The target is the bacterial addiction module toxin RelE.

Target sequence: MTWNLAFYQTPRGERPAAAFVEQLPEPARAEVAALLAALRERGNLLRPPHSKALGDGLFELRSVKHAVRVFYMFLPGQQIVLLDGIVKKRDDIPATVLRRIRLLQSEVMAANRKGGR

Starting minibinder sequence: QSYISRAMKYVSAAMKVVSKMLKEAKKSKGDKKDKEEKIKELTKLLFALRYLYPILLNLGGRFSQQQ

Backbone model:
């Protein structure tokens, strides 16, 4: 059974995760495409090293070879929302990046409470 | 849309088939030049399919407050 995978679109019409994936160099983009297809098939069954829980319902999709991280979250009804992505240069995610992603997550949570999707 | 979701299913299946064909081509015996040409063609096809998949995903669905 496949999951409903969607890119978050901000109220201003921006799609941060989609834009990030589109701008990746071709080898990295191809690997991320395969990982997105796997995420759509497996959902919450996707395991390390391809997926890591970051706490508070936030997850990262991982390209170890290209150091790419795509952040996502789950919603009821087998829905996955892709929030944003980065190329990781260090062992940790910069605080400014994490803060931005948590704001996107809160926007999705707020929209979901209003019965939107 | 349902057409986009169907297209994504077909592209995902094609990615799996081409990936398997590529593995088999790398193990094959025979003329080295023919083998290298087949690997090159299958690699190009796999990259094209993987290029298309995120495009389809972006067309097929988004989560916004206006839904």
């Amino acid at each position: 059974m496949t999951w409903n995978l969607a890119f978050y679109q901000t109220p201003r019409g921006e799609r941060p995760a989609a834009a990030f994936v589109e701008q990746l160099p071709e080898p990295a983009r191809a690997e991320v495409a395969a990982l997105l297809a796997a995420l759509r098939e497996r959902g919450n069954l996707l395991r390390p090293p391809h997926s890591k829980a970051l706490g508070d319902g936030l997850f990262e999709l991982r390209s170890v070879k290209h150091a790419v991280r795509v952040f996502y979250m789950f919603l009821p009804g087998q829905q996955i929302v892709l929030l944003d992505g980065i190329v990781k240069k260090r062992d940790d995610i910069p605080a400014t990046v994490l803060r931005r992603i948590r704001l996107l997550q809160s926007e999705v949570m707020a929209a979901n409470r209003k019965g939107g999707r | 849309q349902s057409y986009i979701s169907r297209a994504m299913k077909y592209v995902s299946a094609a990615m799996k088939v081409v990936s398997k064909m590529l593995k088999e081509a790398k193990k094959s015996k025979g003329d080295k030049k023919d083998k290298e040409e087949k690997i090159k063609e299958l690699t190009k096809l796999l990259f094209a399919l993987r290029y298309l998949y995120p495009i389809l995903l972006n067309l097929g669905g988004r989560f916004s407050q206006q839904q």

None of the binders described here has been made or assayed, and all structures and binding effects are computed predictions.

Round 1 introduces N58W/G61Y into the starting binder, the initial working design. Asn58, in the binder's second helix, rests against target Phe7 and hydrogen-bonds to Arg15, while Gly61, in the binder's strand, grazes target Ala6 and Phe7. N58W/G61Y is predicted to be strongly unfavorable for binding. No reliable bound arrangement emerges. Two added aromatic rings may crowd the surface around target Phe7, although their separate effects are unknown.

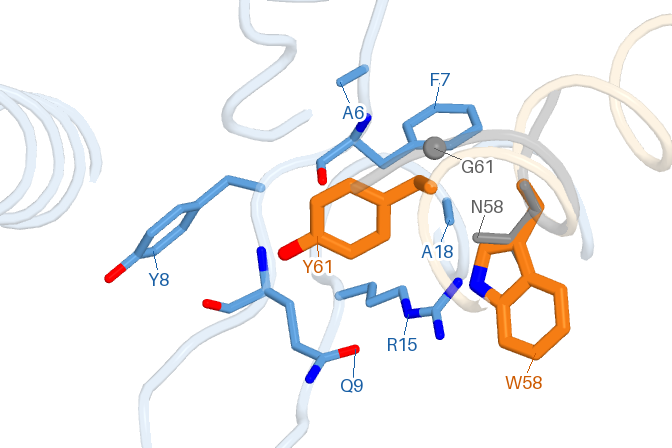
N58W/G61Y overlaid on the earlier pose near target Ala6, Phe7 and Arg15, with old side chains gray, new ones orange and target residues blue. Each close-up shows one of several predicted models, with close polar atoms joined by dashes; the text counts only contacts that most of the models share.

Round 2 tests Y51K/R62K. Binder Tyr51 lies against target Arg29 and shares a backbone hydrogen bond with it. Binder Arg62 hydrogen-bonds to target Gln9 and contacts both it and the like-charged Arg15. Following Y51K/R62K, the target is expected to be bound far less well than by the working design. The variant cannot be placed with confidence. Lysine at position 51 may be repelled by target Arg29, but R62K could also contribute.

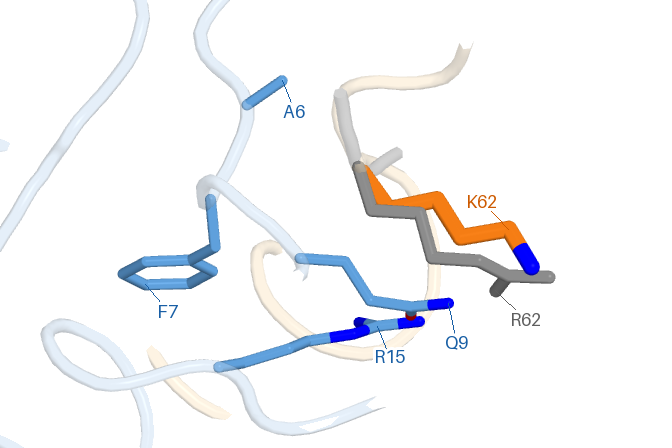
R62K beside target Ala6, Phe7, Gln9 and Arg15.

Round 3 combines Y51D/G61Y, replacing the tyrosine against target Arg29 and the glycine near target Ala6 and Phe7. The computed effect on target binding is strongly unfavorable. The geometry of the complex is uncertain. Aspartate could in principle pair with the arginine, so any such benefit is presumably outweighed by losing the ring at position 51, adding one at position 61, or both.

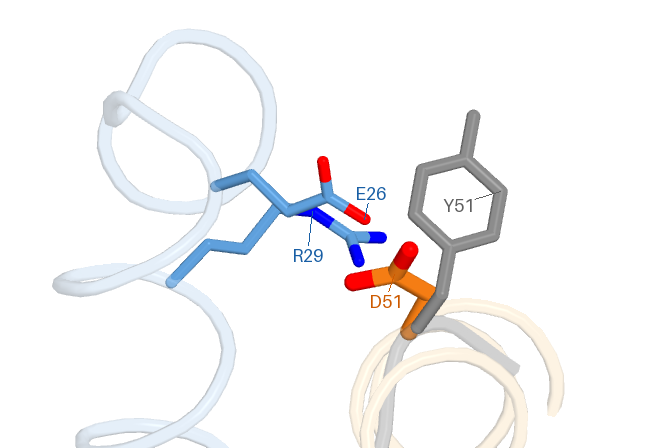
Y51D overlaid on the earlier pose, with target Glu26 and Arg29.

Round 4 makes the single substitution F63S. The backbone of binder Phe63 pairs with that of target Phe7 and Gln9, and its ring sits among target Tyr8, Leu75, Val81, Val108, Ala111 and Asn112. In the F63S variant, the modelled interaction with the target is weakened. No dependable contacts can be assigned. Serine has the same backbone groups, which suggests that the ring's burial in this largely hydrophobic pocket helps hold the strand in place.

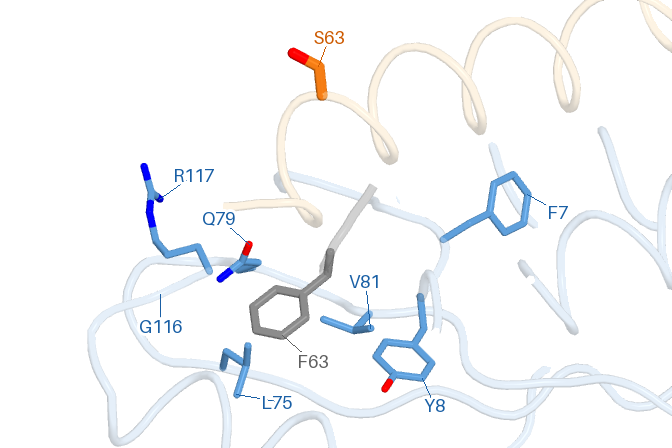
F63S overlaid on the earlier pose, with target Phe7, Tyr8, Leu75 and Val81.

Round 5 examines N58E, at the asparagine that contacts target Phe7 and hydrogen-bonds to Arg15. Our model suggests that N58E severely hinders recognition of the target. It yields no well-defined complex. Although a negative charge might seem to suit target Arg15, glutamate is longer than asparagine and lacks its amide donor, so it may not reproduce the local fit.

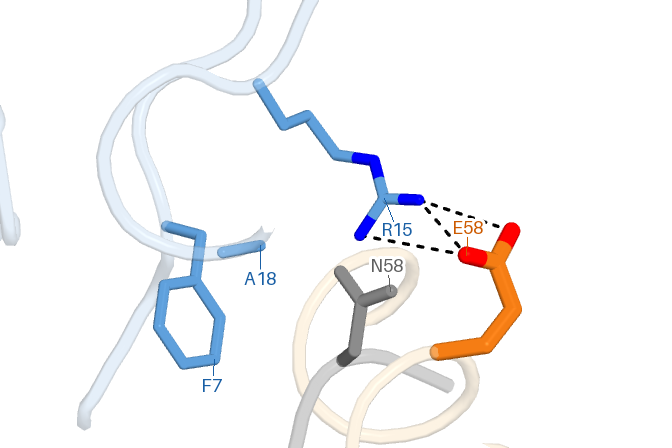
N58E with target Phe7, Arg15 and Ala18.

Round 6 introduces L57Y in the second helix, where binder Leu57 nestles against Leu5 and Phe7 of a target strand. L57Y is predicted to be highly unfavorable for binding. The binder's position becomes uncertain, possibly because a long, rigid ring with a polar tip fits this nonpolar patch less well than a branched aliphatic side chain.

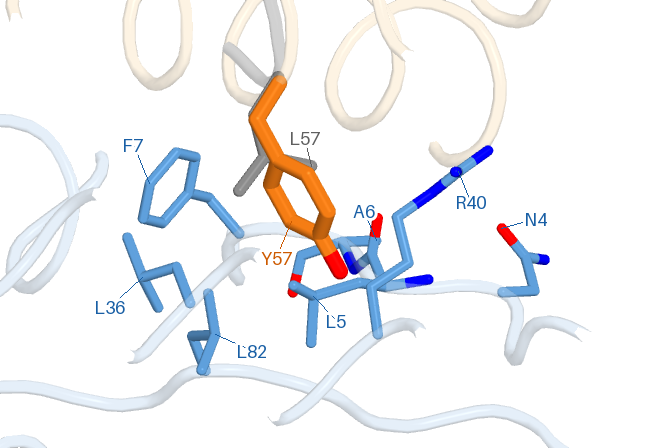
L57Y overlaid on the earlier pose, with target Leu5, Phe7, Leu36 and Leu82.

Round 7 tests L57A/F63L, changing both the leucine against target Leu5 and Phe7 and the phenylalanine in the pocket around target Tyr8, Leu75 and Val81. Following these substitutions, the target is expected to be bound much more poorly than by the working design. No trustworthy pose results. Both replacements are nonpolar but smaller, so incomplete filling of either site is a plausible cause.

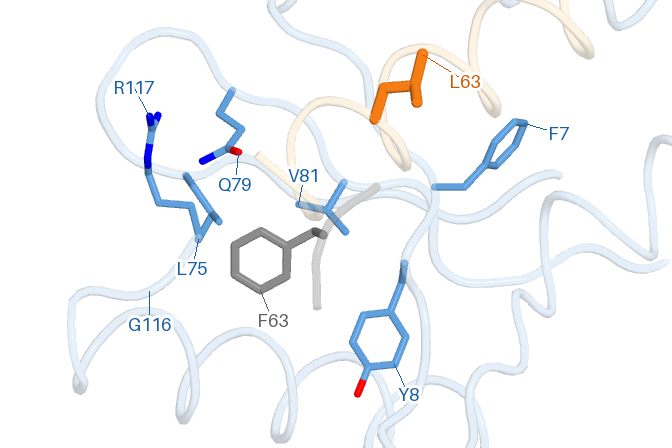
F63L overlaid on the earlier pose, with target Tyr8, Leu75 and Val81.

Round 8 places K9N in the binder's first helix, where Lys9 has no persistent contact with the target. The computed effect on target binding is strongly favorable. Binder Asn9 now hydrogen-bonds to target Arg40, while binder Arg62 loses its hydrogen bond to target Gln9. The neutral amide probably helps by offering the arginine an acceptor and removing a nearby positive charge. K9N is carried forward into the working design.

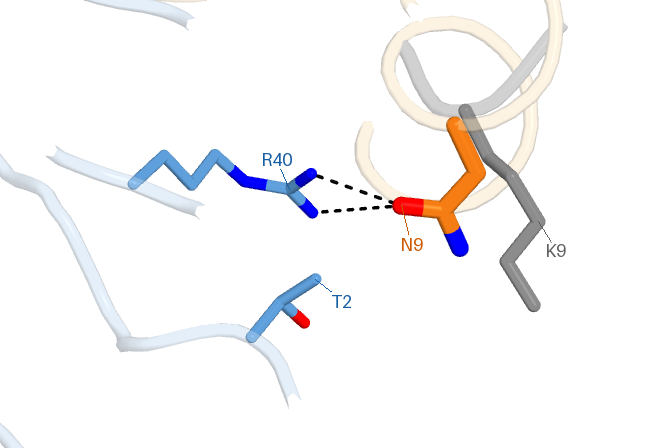
K9N with target Thr2 and Arg40.

Round 9 applies Y53W to this design. Binder Tyr53, in the second helix, leans on Leu36 and Ala37 of a target helix. In the Y53W variant, the predicted interaction with the target is greatly weakened. There is no reliable pose from which to read contacts. The larger indole may be hard to seat with the neighboring binder residues as they stand.

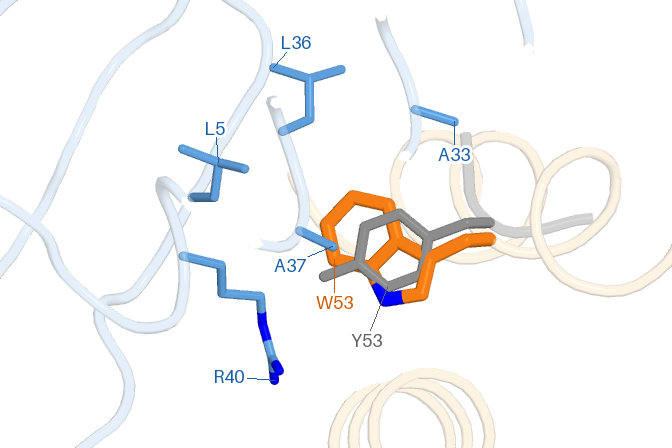
Y53W with target Leu5, Ala33, Leu36, Ala37 and Arg40.

Round 10 turns to M15L in the first helix, where binder Met15 rests on target Ala34. Our model suggests that M15L markedly hinders recognition of the target. Binder Leu15 only brushes target Ala37, and binder Arg62 no longer lies against target Gln9. Leucine may lack the reach and flexibility of methionine, but these small contact changes do not fully explain so large an effect.

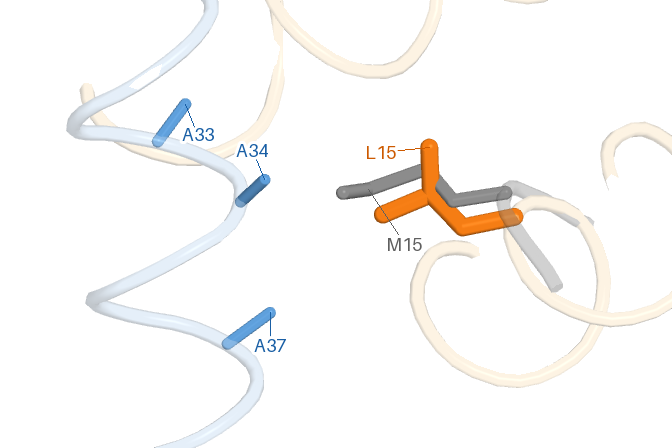
M15L with target Ala33, Ala34 and Ala37.

Round 11 introduces I55Y in the second helix, where binder Ile55 makes only glancing contact with target Arg29. I55Y is predicted to be very unfavorable for binding. The complex is poorly defined, and losing so marginal a contact is an unlikely explanation. A rigid aromatic ring may instead disturb how the helix sits.

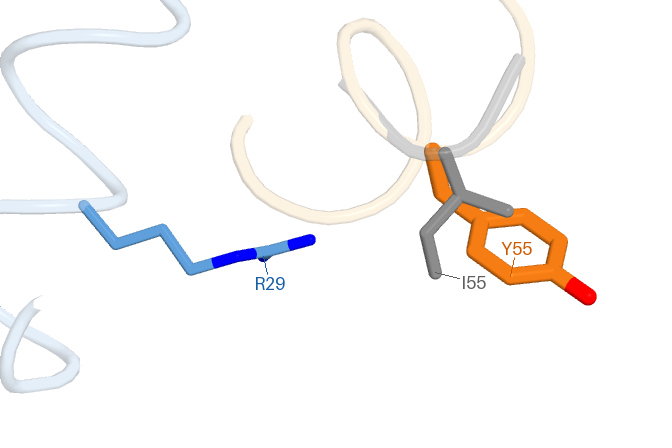
I55Y overlaid on the earlier pose, next to target Arg29.

Round 12 tests F63D, at the strand residue that pairs with target Phe7 and Gln9 and fills the adjoining pocket. Following F63D, the target is expected to be bound far more weakly than by the working design. The binder adopts a different pose, in which Asp63 has no lasting target contact. The cost of burying a carboxylate among nonpolar side chains is a likely reason.

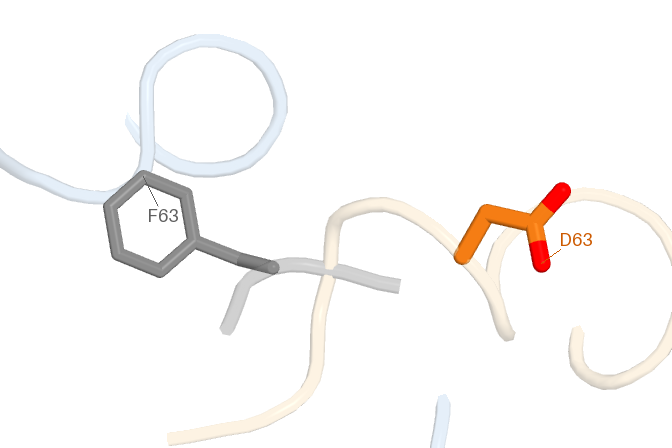
F63D with the earlier binder overlaid on the variant's pose and no target residue near enough to draw.

Round 13 combines R50L/S64E. Binder Arg50, in the second helix, lies over target Ala30, and binder Ser64, in the loop after the strand, lightly touches target Gln9 and Arg117. The computed effect on target binding is highly unfavorable. The binder docks differently, with its Leu50 against target Leu36 and its Glu64 lacking a steady partner. The new hydrophobic side chain may encourage another arrangement, but neither substitution is isolated.

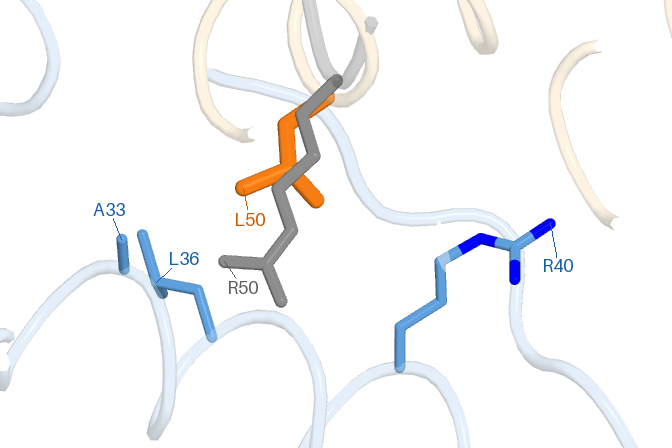
R50L with target Ala33, Leu36 and Arg40, the earlier binder overlaid on the variant's pose.

Round 14 examines F63E, again replacing the ring held among target Tyr8, Leu75, Val81 and Val108. In the F63E variant, the modelled interaction with the target is greatly weakened. The pose shifts, and binder Glu63 finds no stable contact. Binder Arg62 also parts from target Gln9, and binder Gln65 loses its hydrogen bond to target Tyr8 and its contact with Pro11. The phenylalanine thus appears to anchor its neighbors, a role that neither acidic residue fills.

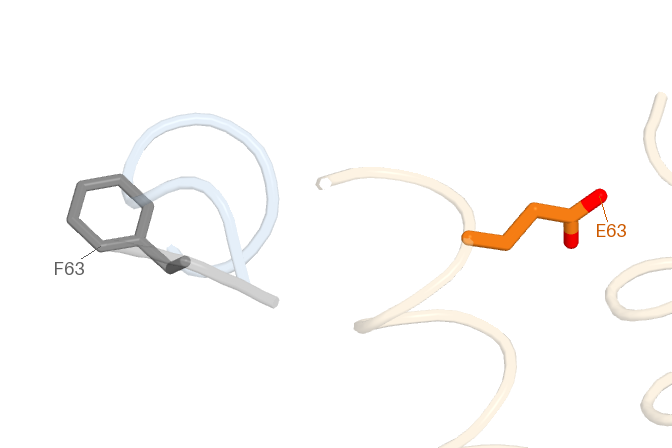
F63E with the earlier binder overlaid on the variant's pose and no target residue within drawing range.

Round 15 introduces I55R/R62V. Binder Ile55 skims target Arg29, while binder Arg62 lies against target Gln9 and Arg15, close to the latter's positive charge. Our model suggests that I55R/R62V leaves recognition of the target essentially unaffected, and the pair is not carried forward. Binder Arg55 forms a salt bridge with target Glu22 but approaches the like-charged Arg29, and binder Val62 keeps both packing partners without the charge. Binder Gly61 gains a main-chain hydrogen bond with target Phe7, while binder Tyr51 loses its backbone bond to target Arg29. These gains and losses plausibly cancel.

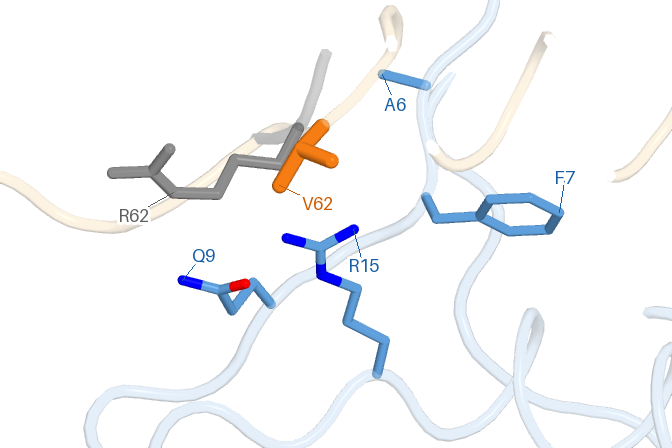
R62V with target Ala6, Phe7, Gln9 and Arg15.

Round 16 tests M8D/N9E in the first helix, where binder Met8 lies along target Arg40 and binder Asn9 hydrogen-bonds to it. M8D/N9E is predicted to be strongly unfavorable for binding. No convincing complex is obtained. Complementary charge apparently cannot replace the existing packing and hydrogen bonding, and aspartate may also destabilize the helix, although the two substitutions cannot be judged separately.

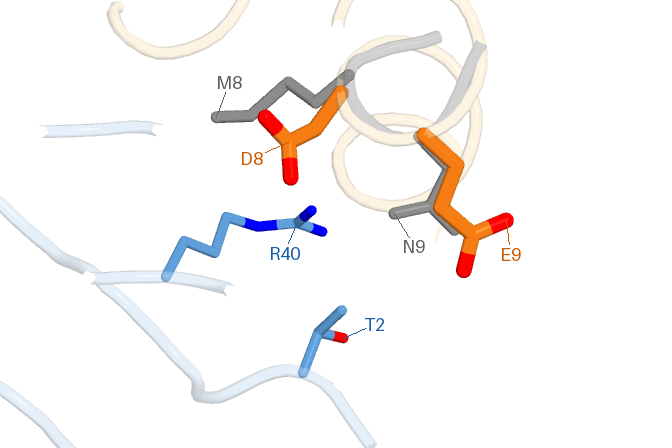
M8D/N9E overlaid on the earlier pose, with target Thr2 and Arg40.

Round 17 combines Y53W/P54L in the second helix. Binder Tyr53 contacts target Leu36 and Ala37, and binder Pro54 sits against target Val21, Arg29 and Ala33. Following Y53W/P54L, the target is expected to be bound better than by the working design, and both substitutions are kept. Binder Trp53 retains the tyrosine's partners and also reaches target Arg40, while binder Leu54 retains those of the proline. Binder Tyr51 trades its backbone bond to target Arg29 for packing and a hydrogen bond with Glu22. Binder Gly61 pairs with the backbone of target Phe7, and binder Met15 loses its packing against target Ala34. Since Y53W alone is strongly disfavored in the same background, replacing the helix-distorting proline may let the indole settle. P54L is not tested alone, so it could also supply the gain by itself.

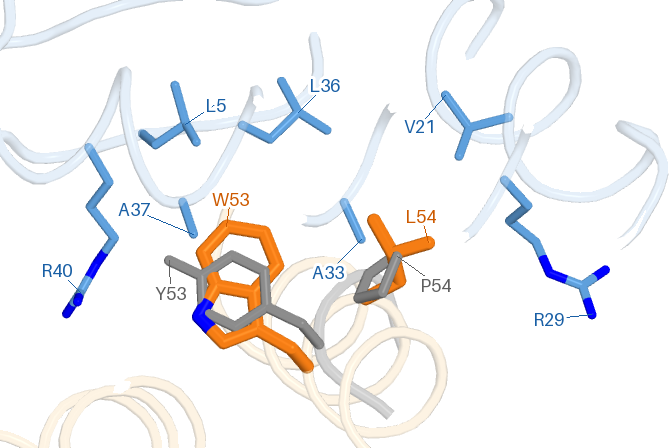
Y53W/P54L with target Val21, Arg29, Ala33, Leu36, Ala37 and Arg40.

The best design overall carries K9N/Y53W/P54L. Its interface is modelled with confidence, and it is predicted to bind far better than the starting binder.

Final sequence: QSYISRAMNYVSAAMKVVSKMLKEAKKSKGDKKDKEEKIKELTKLLFALRYLWLILLNLGGRFSQQQ

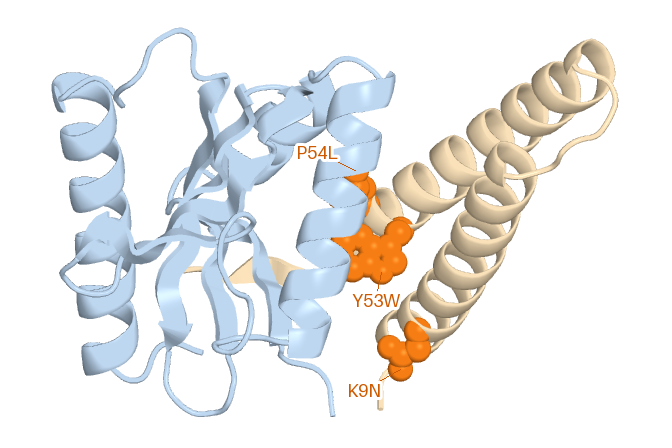
The whole final complex, with the target pale blue, the binder pale orange and the side chains that differ from the start as orange spheres.

The predictions favor a binder that pairs a short strand with target Phe7 and Gln9 and anchors it with Phe63 in the pocket formed by target Tyr8, Leu75, Val81, Val108 and Ala111. Serine is disfavored at this anchor, and acidic residues more so. Binder position 61 is safest as glycine, although tyrosine is tried there only alongside other substitutions. Position 62 appears more permissive, accepting valine when position 55 is arginine.

Along the binder's second helix, the predictions favor aliphatic Leu57 against target Leu5 and Phe7, the compact amide of Asn58 beside target Arg15, and aromatic Tyr51 against target Glu22 and Arg29. Binder Phe47 and Arg50 cover the region around target Ala30. Binder Trp53 and Leu54 together provide nonpolar contact with the target helices bearing Val21 and Leu36. Tryptophan at position 53 with proline still at 54 is best avoided, as are tyrosine at 55 or 57 and glutamate at 58.

On the first helix, the favored design surrounds target Arg40 with neutral side chains, using binder Ser5 and Asn9 for hydrogen bonds and Met8 for packing. Binder Lys16 forms a salt bridge with target Glu41, and methionine is preferred to leucine at position 15. Every variant that introduces acidic residues at positions contacting target Arg15, Arg29 or Arg40 is predicted to bind much worse, so the predictions favor meeting these arginines with close packing and neutral hydrogen-bonding groups.